# Redesigning a nanobody against a halobacterial output domain

The target was a halobacterial output domain-containing protein from Halobiforma.

Target sequence: MVTNDCDRSPDEPLLRTERRESESILQTLVRAIAAAEGVPAAELEALYESVDAGALAELLEHADRRGTEVRVGFTVGEYDVVASLEETMTVHVYDGQ

Starting nanobody, numbered sequentially along the chain: QVQLVESGGGLVQPGGSLRLSCAASGFTDSVYAFAWFRQAPGKEREGVSWLAVGQDITTYVDSVKDRFTISRHNANNTVYLQMNMLKPEDTAIYYCAAKTGGGRIRRPENYDYWGQGTQVTVSS

Folding the sequences together gives this model.
């Protein structure tokens, strides 16, 4: 099935969450990925060094300030993640290969 | 000693509701996730619902989405599964499980502690 996210994404995400009012974009990404791995965020870095989440968050923050709607898909560890920035920010985490 | 004790199962008519409870006690380490699994006769055990405790994120298998709700009452350390609009296909033994280590939240092998299960039967 073709989803409104990444082509490689399955129909059923492992989880979905929205950015909290108190969170930065980076904090939302980290919270979602940590939840999928079932560990505290502090333990996450030892497992996932394949993507610079800080740089990605900065890109999304720039888009947010401009009011631009954006959807970004990326792989971290063994997960495929889709971050959507519209009226609010939503993160879907999918099991990768 | 760590214990997970399920209760609240029973016989209910299609369209009915049940609330399962899982009393969790004896943990010395942080619990990272709780989950409900179920096993129907002649089928493999399947995940139903997951709660990532520290992140406060819940997720569900598609077949129960919008009908089942997992929640946790911190004061008495009890995890609940509210099951609404029950169908005969929901008939199974329901197990509560707790995850105290790392690993993917949906994988049953990453859950260190399991209850003995409570029977839910949905029948006319």
């Amino acid at each position: 099935m073709v989803t409104n996210d990444c082509d490689r994404s399955p129909d059923e995400p492992l989880l979905r969450t929205e950015r909290r009012e108190s969170e930065s974009i980076l904090q939302t990404l980290v919270r979602a990925i940590a939840a999928a791995e079932g560990v505290p965020a502090a333990e996450l870095e030892a497992l996932y060094e394949s993507v610079d989440a800080g740089a990605l968050a900065e890109l999304l923050e720039h888009a947010d300030r401009r009011g631009t709607e954006v959807r970004v898909g990326f792989t971290v560890g063994e997960y495929d993640v889709v971050a959507s920035l519209e009226e609010t920010m939503t993160v879907h985490v999918y099991d990768g290969q | 000693q760590v214990q997970l004790v399920e209760s609240g199962g029973g016989l209910v008519q299609p369209g009915g509701s049940l609330r399962l409870s899982c009393a969790a006690s004896g943990f010395t380490d942080s619990v990272y996730a709780f989950a409900w699994f179920r096993q129907a006769p002649g089928k493999e055990r399947e995940g139903v619902s997951w709660l990532a405790v520290g992140q406060d994120i819940t997720t569900y298998v598609d077949s129960v989405k919008d009908r089942f709700t997992i929640s946790r009452h911190n004061a008495n350390n009890t995890v609940y599964l509210q099951m609404n609009m029950l169908k005969p296909e929901d008939t199974a033994i329901y197990y509560c499980a707790a995850k105290t280590g790392g690993g993917r939240i949906r994988r049953p092998e990453n859950y260190d502690y399991w209850g003995q299960g409570t029977q839910v039967t949905v029948s006319s």

All structures and binding outcomes here were computed, and none has been tested experimentally.

## Trial 1: glutamine 55 to glutamate

With glutamine 55 changed to glutamate, predicted binding weakened. In the binder's CDR2 loop, Gln55 had rested against the target's helix at Arg31, Ala34 and Ala35 and hydrogen-bonded to the Val39 backbone. Glutamate lacks its amide hydrogen donor, a possible cause, though the variant could not be placed reliably.

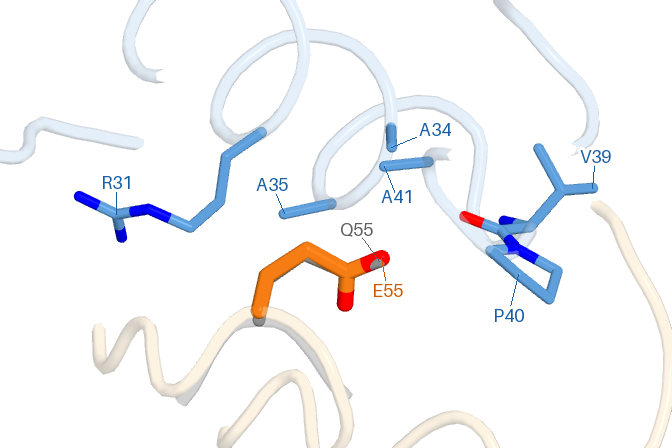
Glutamine 55 to glutamate near Arg31, Ala34 and Val39, with the old side chain gray, the new one orange and target residues blue. Only one of the repeated predictions is pictured each time, with dashes for its possible hydrogen bonds; only those that persist from model to model count as bonds in the text.

## Trial 2: isoleucine 57 to tyrosine

Changing isoleucine 57 to tyrosine brought a steep decline in predicted affinity. This CDR2 residue had nestled between the target's strand (Leu15, Thr17) and helix (Ala35). No dependable complex emerged, but an aromatic ring may be too bulky there.

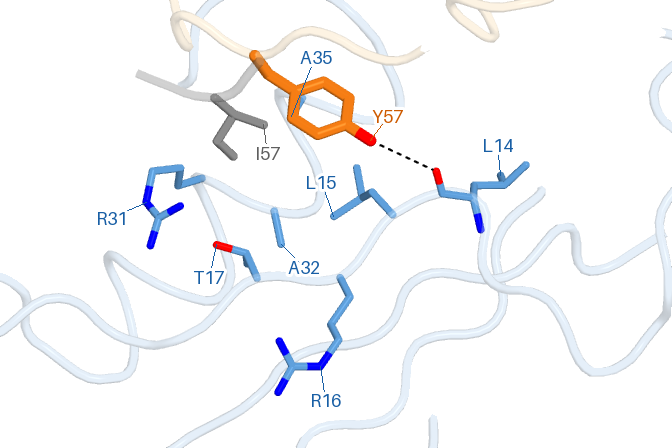
Isoleucine 57 to tyrosine near the target's Leu15, Thr17 and Ala35.

## Trial 3: isoleucine 57 to leucine, arginine 104 to tryptophan

Isoleucine 57 to leucine plus arginine 104 to tryptophan made the modeled binder far inferior to the current lead. In CDR3, Arg104 had lain against the target's Tyr79 and formed salt bridges with Glu78 and Asp95. Tryptophan removed that charge while leucine reshaped the CDR2 contact. The binding arrangement was uncertain, and either change could be responsible.

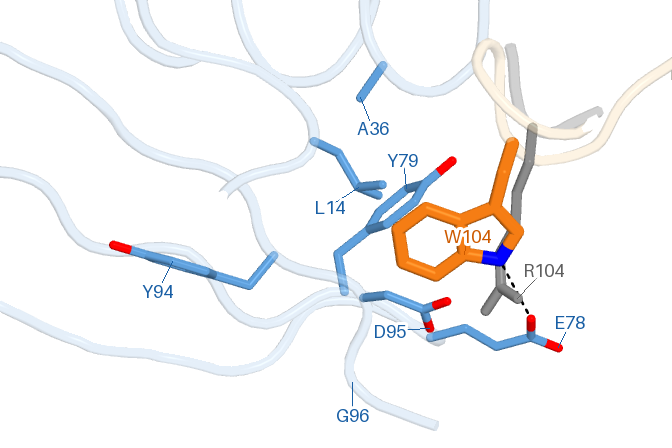
Arginine 104 to tryptophan near the target's Glu78, Tyr79 and Asp95.

## Trial 4: glycine 103 to alanine, isoleucine 105 to valine

Glycine 103 to alanine with isoleucine 105 to valine was expected to finish far behind the current lead. These CDR3 residues had bonded backbone to backbone with the target's helix, Gly103 to Glu37 and Ile105 to Ala36. Alanine might restrict the loop, or valine might pack less well, but no trustworthy structure settled the question.

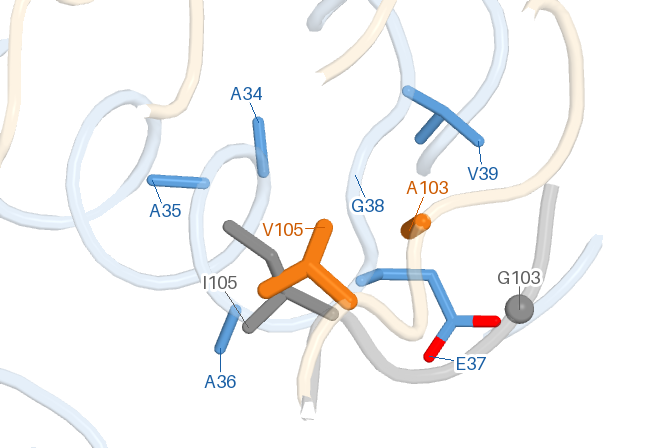
Glycine 103 to alanine and isoleucine 105 to valine, laid onto the earlier design's pose near Ala36 and Glu37.

## Trial 5: arginine 104 to tyrosine

The arginine 104 to tyrosine change sharply decreased computed affinity and left the binder's position unresolved. With no accompanying change, this suggested that a rigid aromatic ring fits poorly beside the target's acidic Glu78 and Asp95.

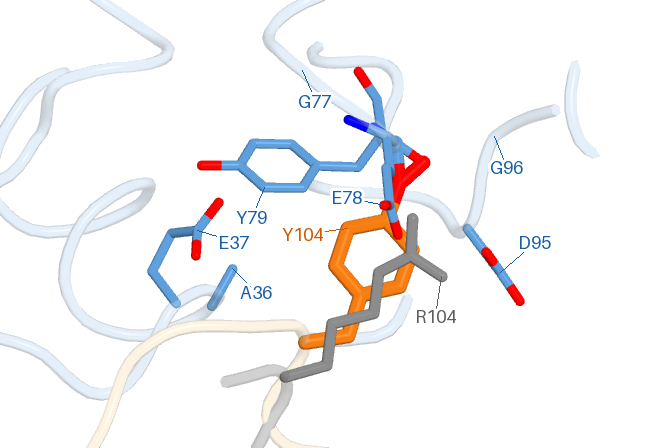
Arginine 104 to tyrosine near the target's Glu78, Tyr79 and Asp95.

## Trial 6: glutamine 55 to alanine, isoleucine 105 to methionine

For glutamine 55 to alanine with isoleucine 105 to methionine, predicted binding strength shrank greatly. Alanine cannot reproduce the side-chain bond to the target's Val39, and methionine put a longer, floppier group where isoleucine had met Ala36. No convincing complex resulted, and the effects could not be separated.

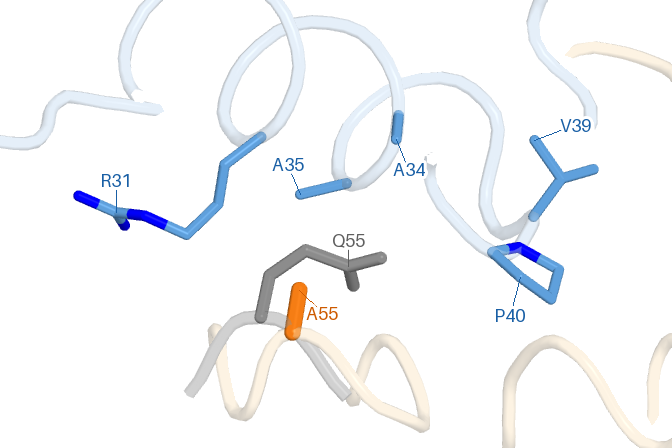
Glutamine 55 to alanine near the target's Arg31, Ala34 and Val39.

## Trial 7: glutamine 55 to isoleucine, threonine 59 to asparagine

Pairing glutamine 55 to isoleucine with threonine 59 to asparagine produced a large drop in modeled affinity. CDR2's Thr59 had hydrogen-bonded to the target's Leu14 backbone and packed against Leu14 and Leu15. Asparagine has a different reach, and isoleucine offers no side-chain hydrogen bond. Either could matter, as the variant had no reliable placement.

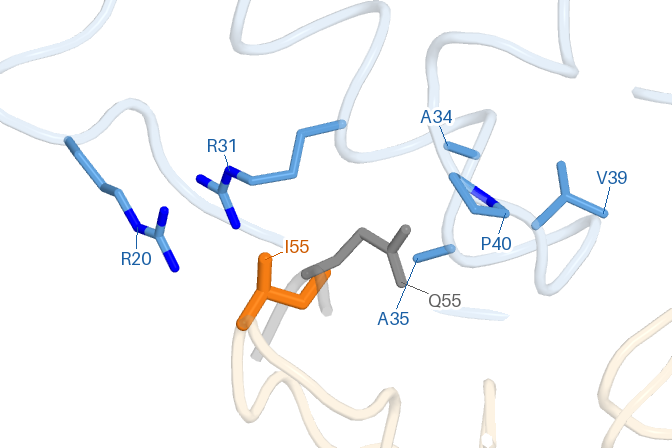
Glutamine 55 to isoleucine, laid onto the earlier design's pose near Arg31, Ala34 and Val39.

## Trial 8: isoleucine 105 to leucine, proline 108 to arginine

Isoleucine 105 to leucine together with proline 108 to arginine made the binder superior in predicted binding, and this became the current lead. Leu105 kept the backbone bond and packing with the target's Ala36. Position 108, also in CDR3, had no lasting target contact before or after. The contacts therefore did not explain the gain, and neither change alone could be credited.

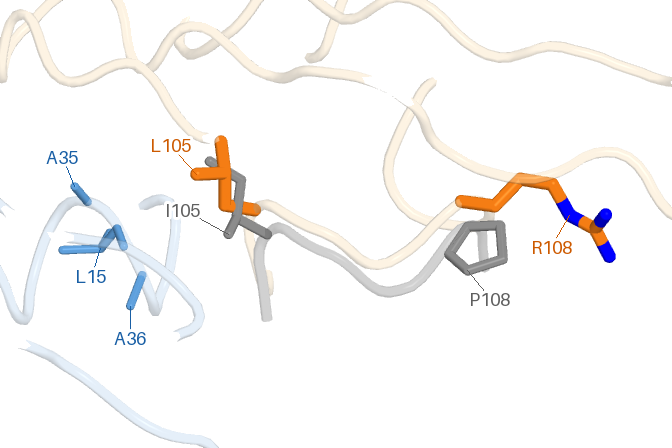
Isoleucine 105 to leucine and proline 108 to arginine, with the target's Leu15, Ala35 and Ala36.

## Trial 9: glycine 101 to alanine, arginine 104 to serine

Glycine 101 to alanine plus arginine 104 to serine was predicted to fall behind the current lead. CDR3 position 101 only grazed the target's Gly38 in either form. Ser104 hydrogen-bonded to Tyr79 but gave up arginine's packing and its contacts with Glu78 and Asp95. Serine may be too short, although the alanine could also have contributed.

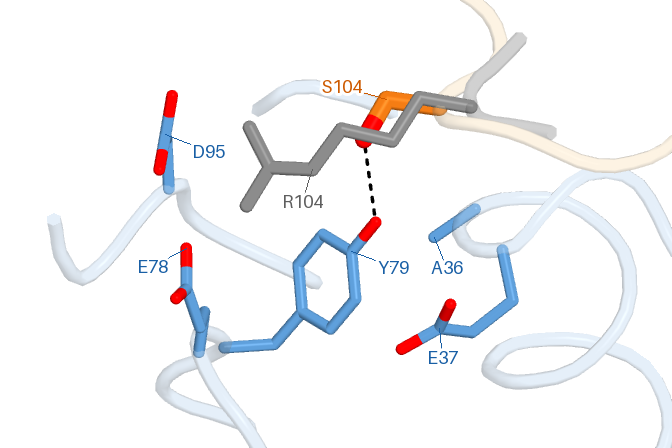
Arginine 104 to serine near the target's Glu78, Tyr79 and Asp95.

## Trial 10: glutamine 55 to glutamate

Applied to the current lead, glutamine 55 to glutamate decreased computed affinity. Glu55 retained its packing on the target's helix and its backbone bonds to Arg20 and Arg31, but the bond to Val39 disappeared. This supported the inference that position 55 needs a hydrogen donor.

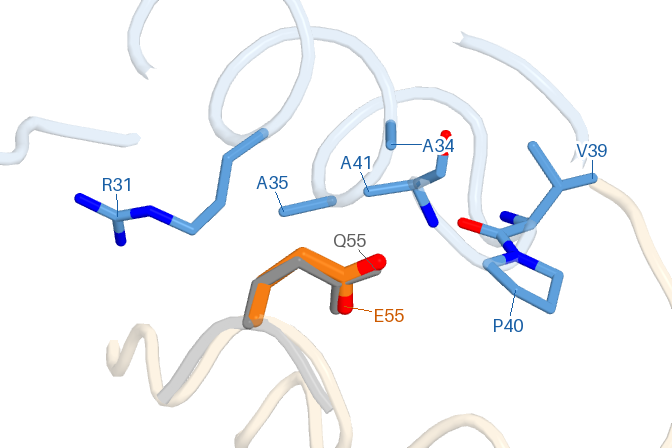
Glutamine 55 to glutamate near the target's Arg31, Ala35 and Val39.

## Trial 11: leucine 105 to tyrosine

With leucine 105 changed to tyrosine, modeled binding weakened dramatically. Leucine had sat against the target's Ala36, where the two backbones meet. A large ring might push them apart, though the variant's placement was too uncertain to tell.

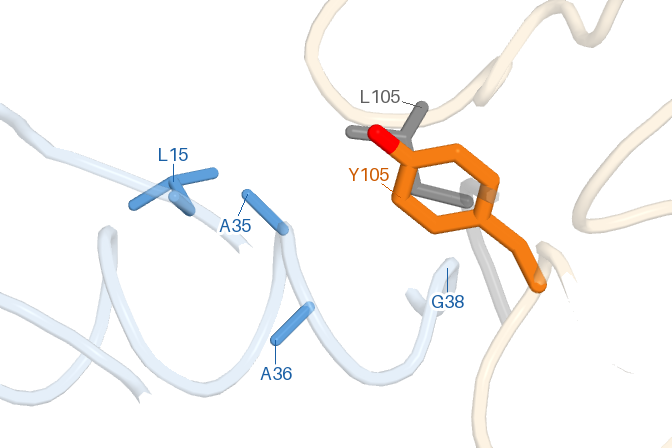
Leucine 105 to tyrosine near the target's Leu15, Ala35 and Ala36.

## Trial 12: threonine 59 to tyrosine, glycine 102 to threonine

Threonine 59 to tyrosine with glycine 102 to threonine caused a severe decline in predicted affinity. Both added bulk, one against the target's Leu14 and Leu15, the other where CDR3 had brushed Gly38 and Val39. Crowding at either site was plausible, but no credible complex was obtained.

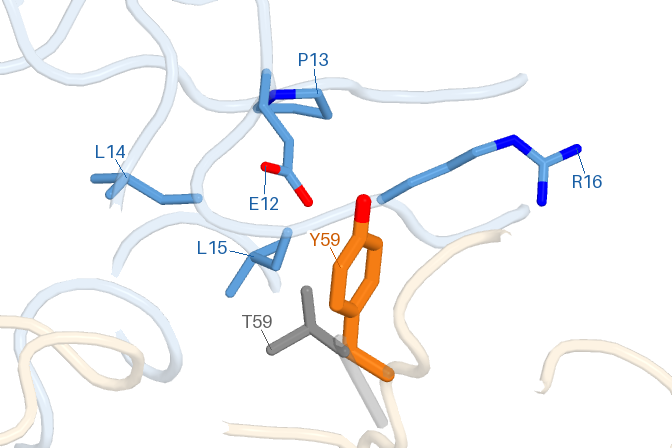
Threonine 59 to tyrosine near the target's Pro13, Leu14 and Leu15.

## Trial 13: arginine 104 to asparagine

Arginine 104 to asparagine made the binder superior in computed affinity and was carried into the current lead. Asn104 gave up the salt bridges and the packing on the target's Glu78 and Tyr79, instead hydrogen-bonding to Asp95 and resting against Leu14. Positive charge was apparently dispensable, and a compact amide that still reaches Asp95 may simply fit better.

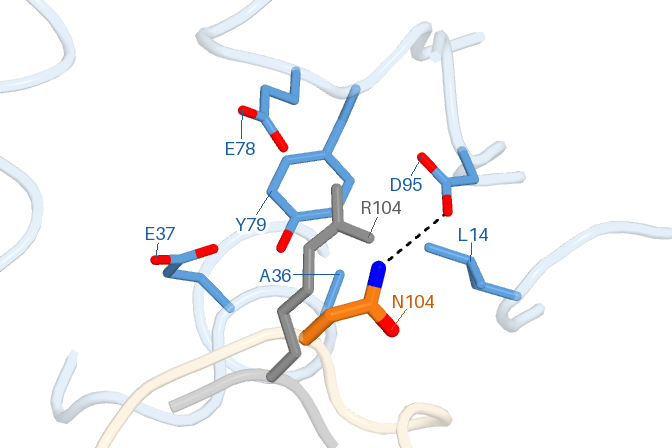
Arginine 104 to asparagine near the target's Leu14, Glu78, Tyr79 and Asp95.

## Trial 14: arginine 106 to leucine

Arginine 106 to leucine was expected to trail the current lead. This CDR3 position still packed against the target's Leu14 but lost its salt bridge to Glu12 and its hydrogen bonds to the Pro13 and Leu14 backbone. A new bond from the binder's Lys99 to the target's Glu37 backbone seemingly could not compensate.

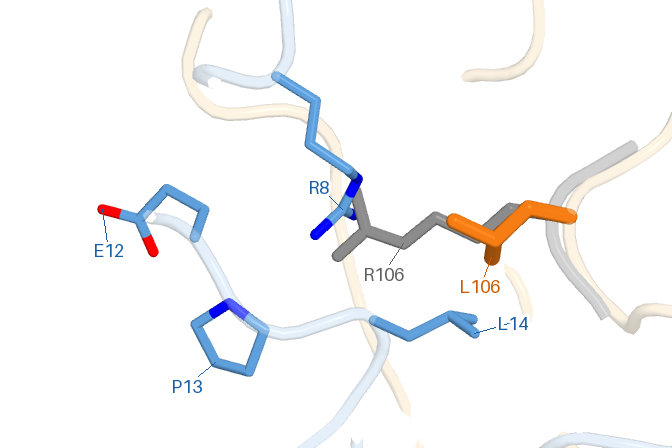
Arginine 106 to leucine near the target's Glu12, Pro13 and Leu14.

## Trial 15: tyrosine 32 to glycine

The tyrosine 32 to glycine change left predicted affinity about the same, so the current lead stayed. In CDR1, tyrosine had covered the target's Gly38 and Pro40, whereas glycine only skimmed Gly38. The binder's Lys99 and Gly103 gained hydrogen bonds to Glu37, while Gln55 and Ile57 lost contacts with Arg31 and Asp56 lost a salt bridge to Arg20. These shifts may have canceled out.

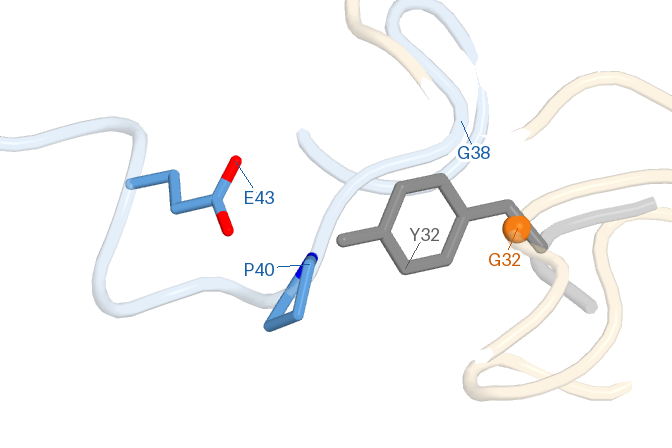
Tyrosine 32 to glycine near the target's Gly38 and Pro40.

## Trial 16: threonine 59 to leucine

For threonine 59 to leucine, computed binding strength fell steeply, with no dependable structure for the complex. Leucine is larger and lacks the hydroxyl that had bonded to the target's Leu14 backbone, suggesting that hydrophobic contact alone is insufficient here.

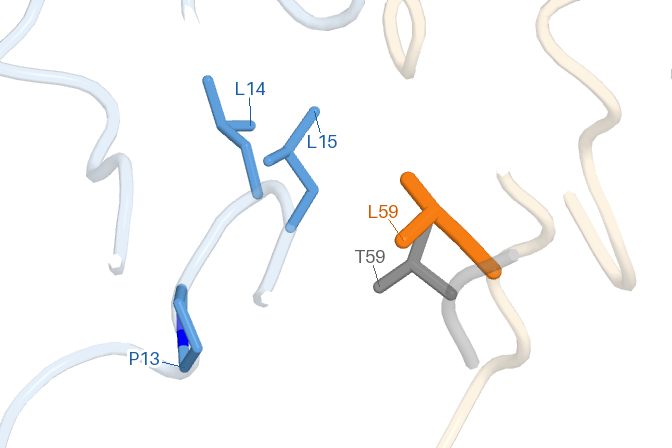
Threonine 59 to leucine near the target's Pro13, Leu14 and Leu15.

## The final design

The best design came from trial 13 and combined isoleucine 105 to leucine, proline 108 to arginine and arginine 104 to asparagine. It was predicted to bind far better than the start, with moderate confidence in the modeled interface.

Final sequence: QVQLVESGGGLVQPGGSLRLSCAASGFTDSVYAFAWFRQAPGKEREGVSWLAVGQDITTYVDSVKDRFTISRHNANNTVYLQMNMLKPEDTAIYYCAAKTGGGNLRRRENYDYWGQGTQVTVSS

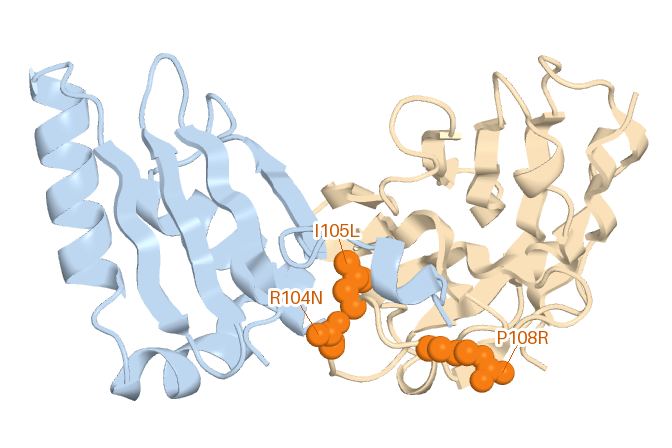
The final complex, with the target pale blue, the binder pale orange and side chains that differ from the start as orange spheres.

## What this target wants from a binder

In CDR2, the predictions favor glutamine at 55 to donate a hydrogen bond to the target's Val39, isoleucine at 57 between its strand and helix, and threonine at 59 to bond with the Leu14 backbone.

In CDR3, they favor asparagine at 104 facing the target's Asp95, and arginine at 106 reaching Glu12 and the neighboring backbone. Gly103 and Leu105 hold the end of the target's helix through backbone bonds, although leucine's predicted benefit appeared only alongside Arg108. The ring at CDR1 position 32 seemed optional.

The predictions argue against tyrosine at 57, 104 or 105, glutamate at 55, and leucine in place of the polar side chains at 59 or 106.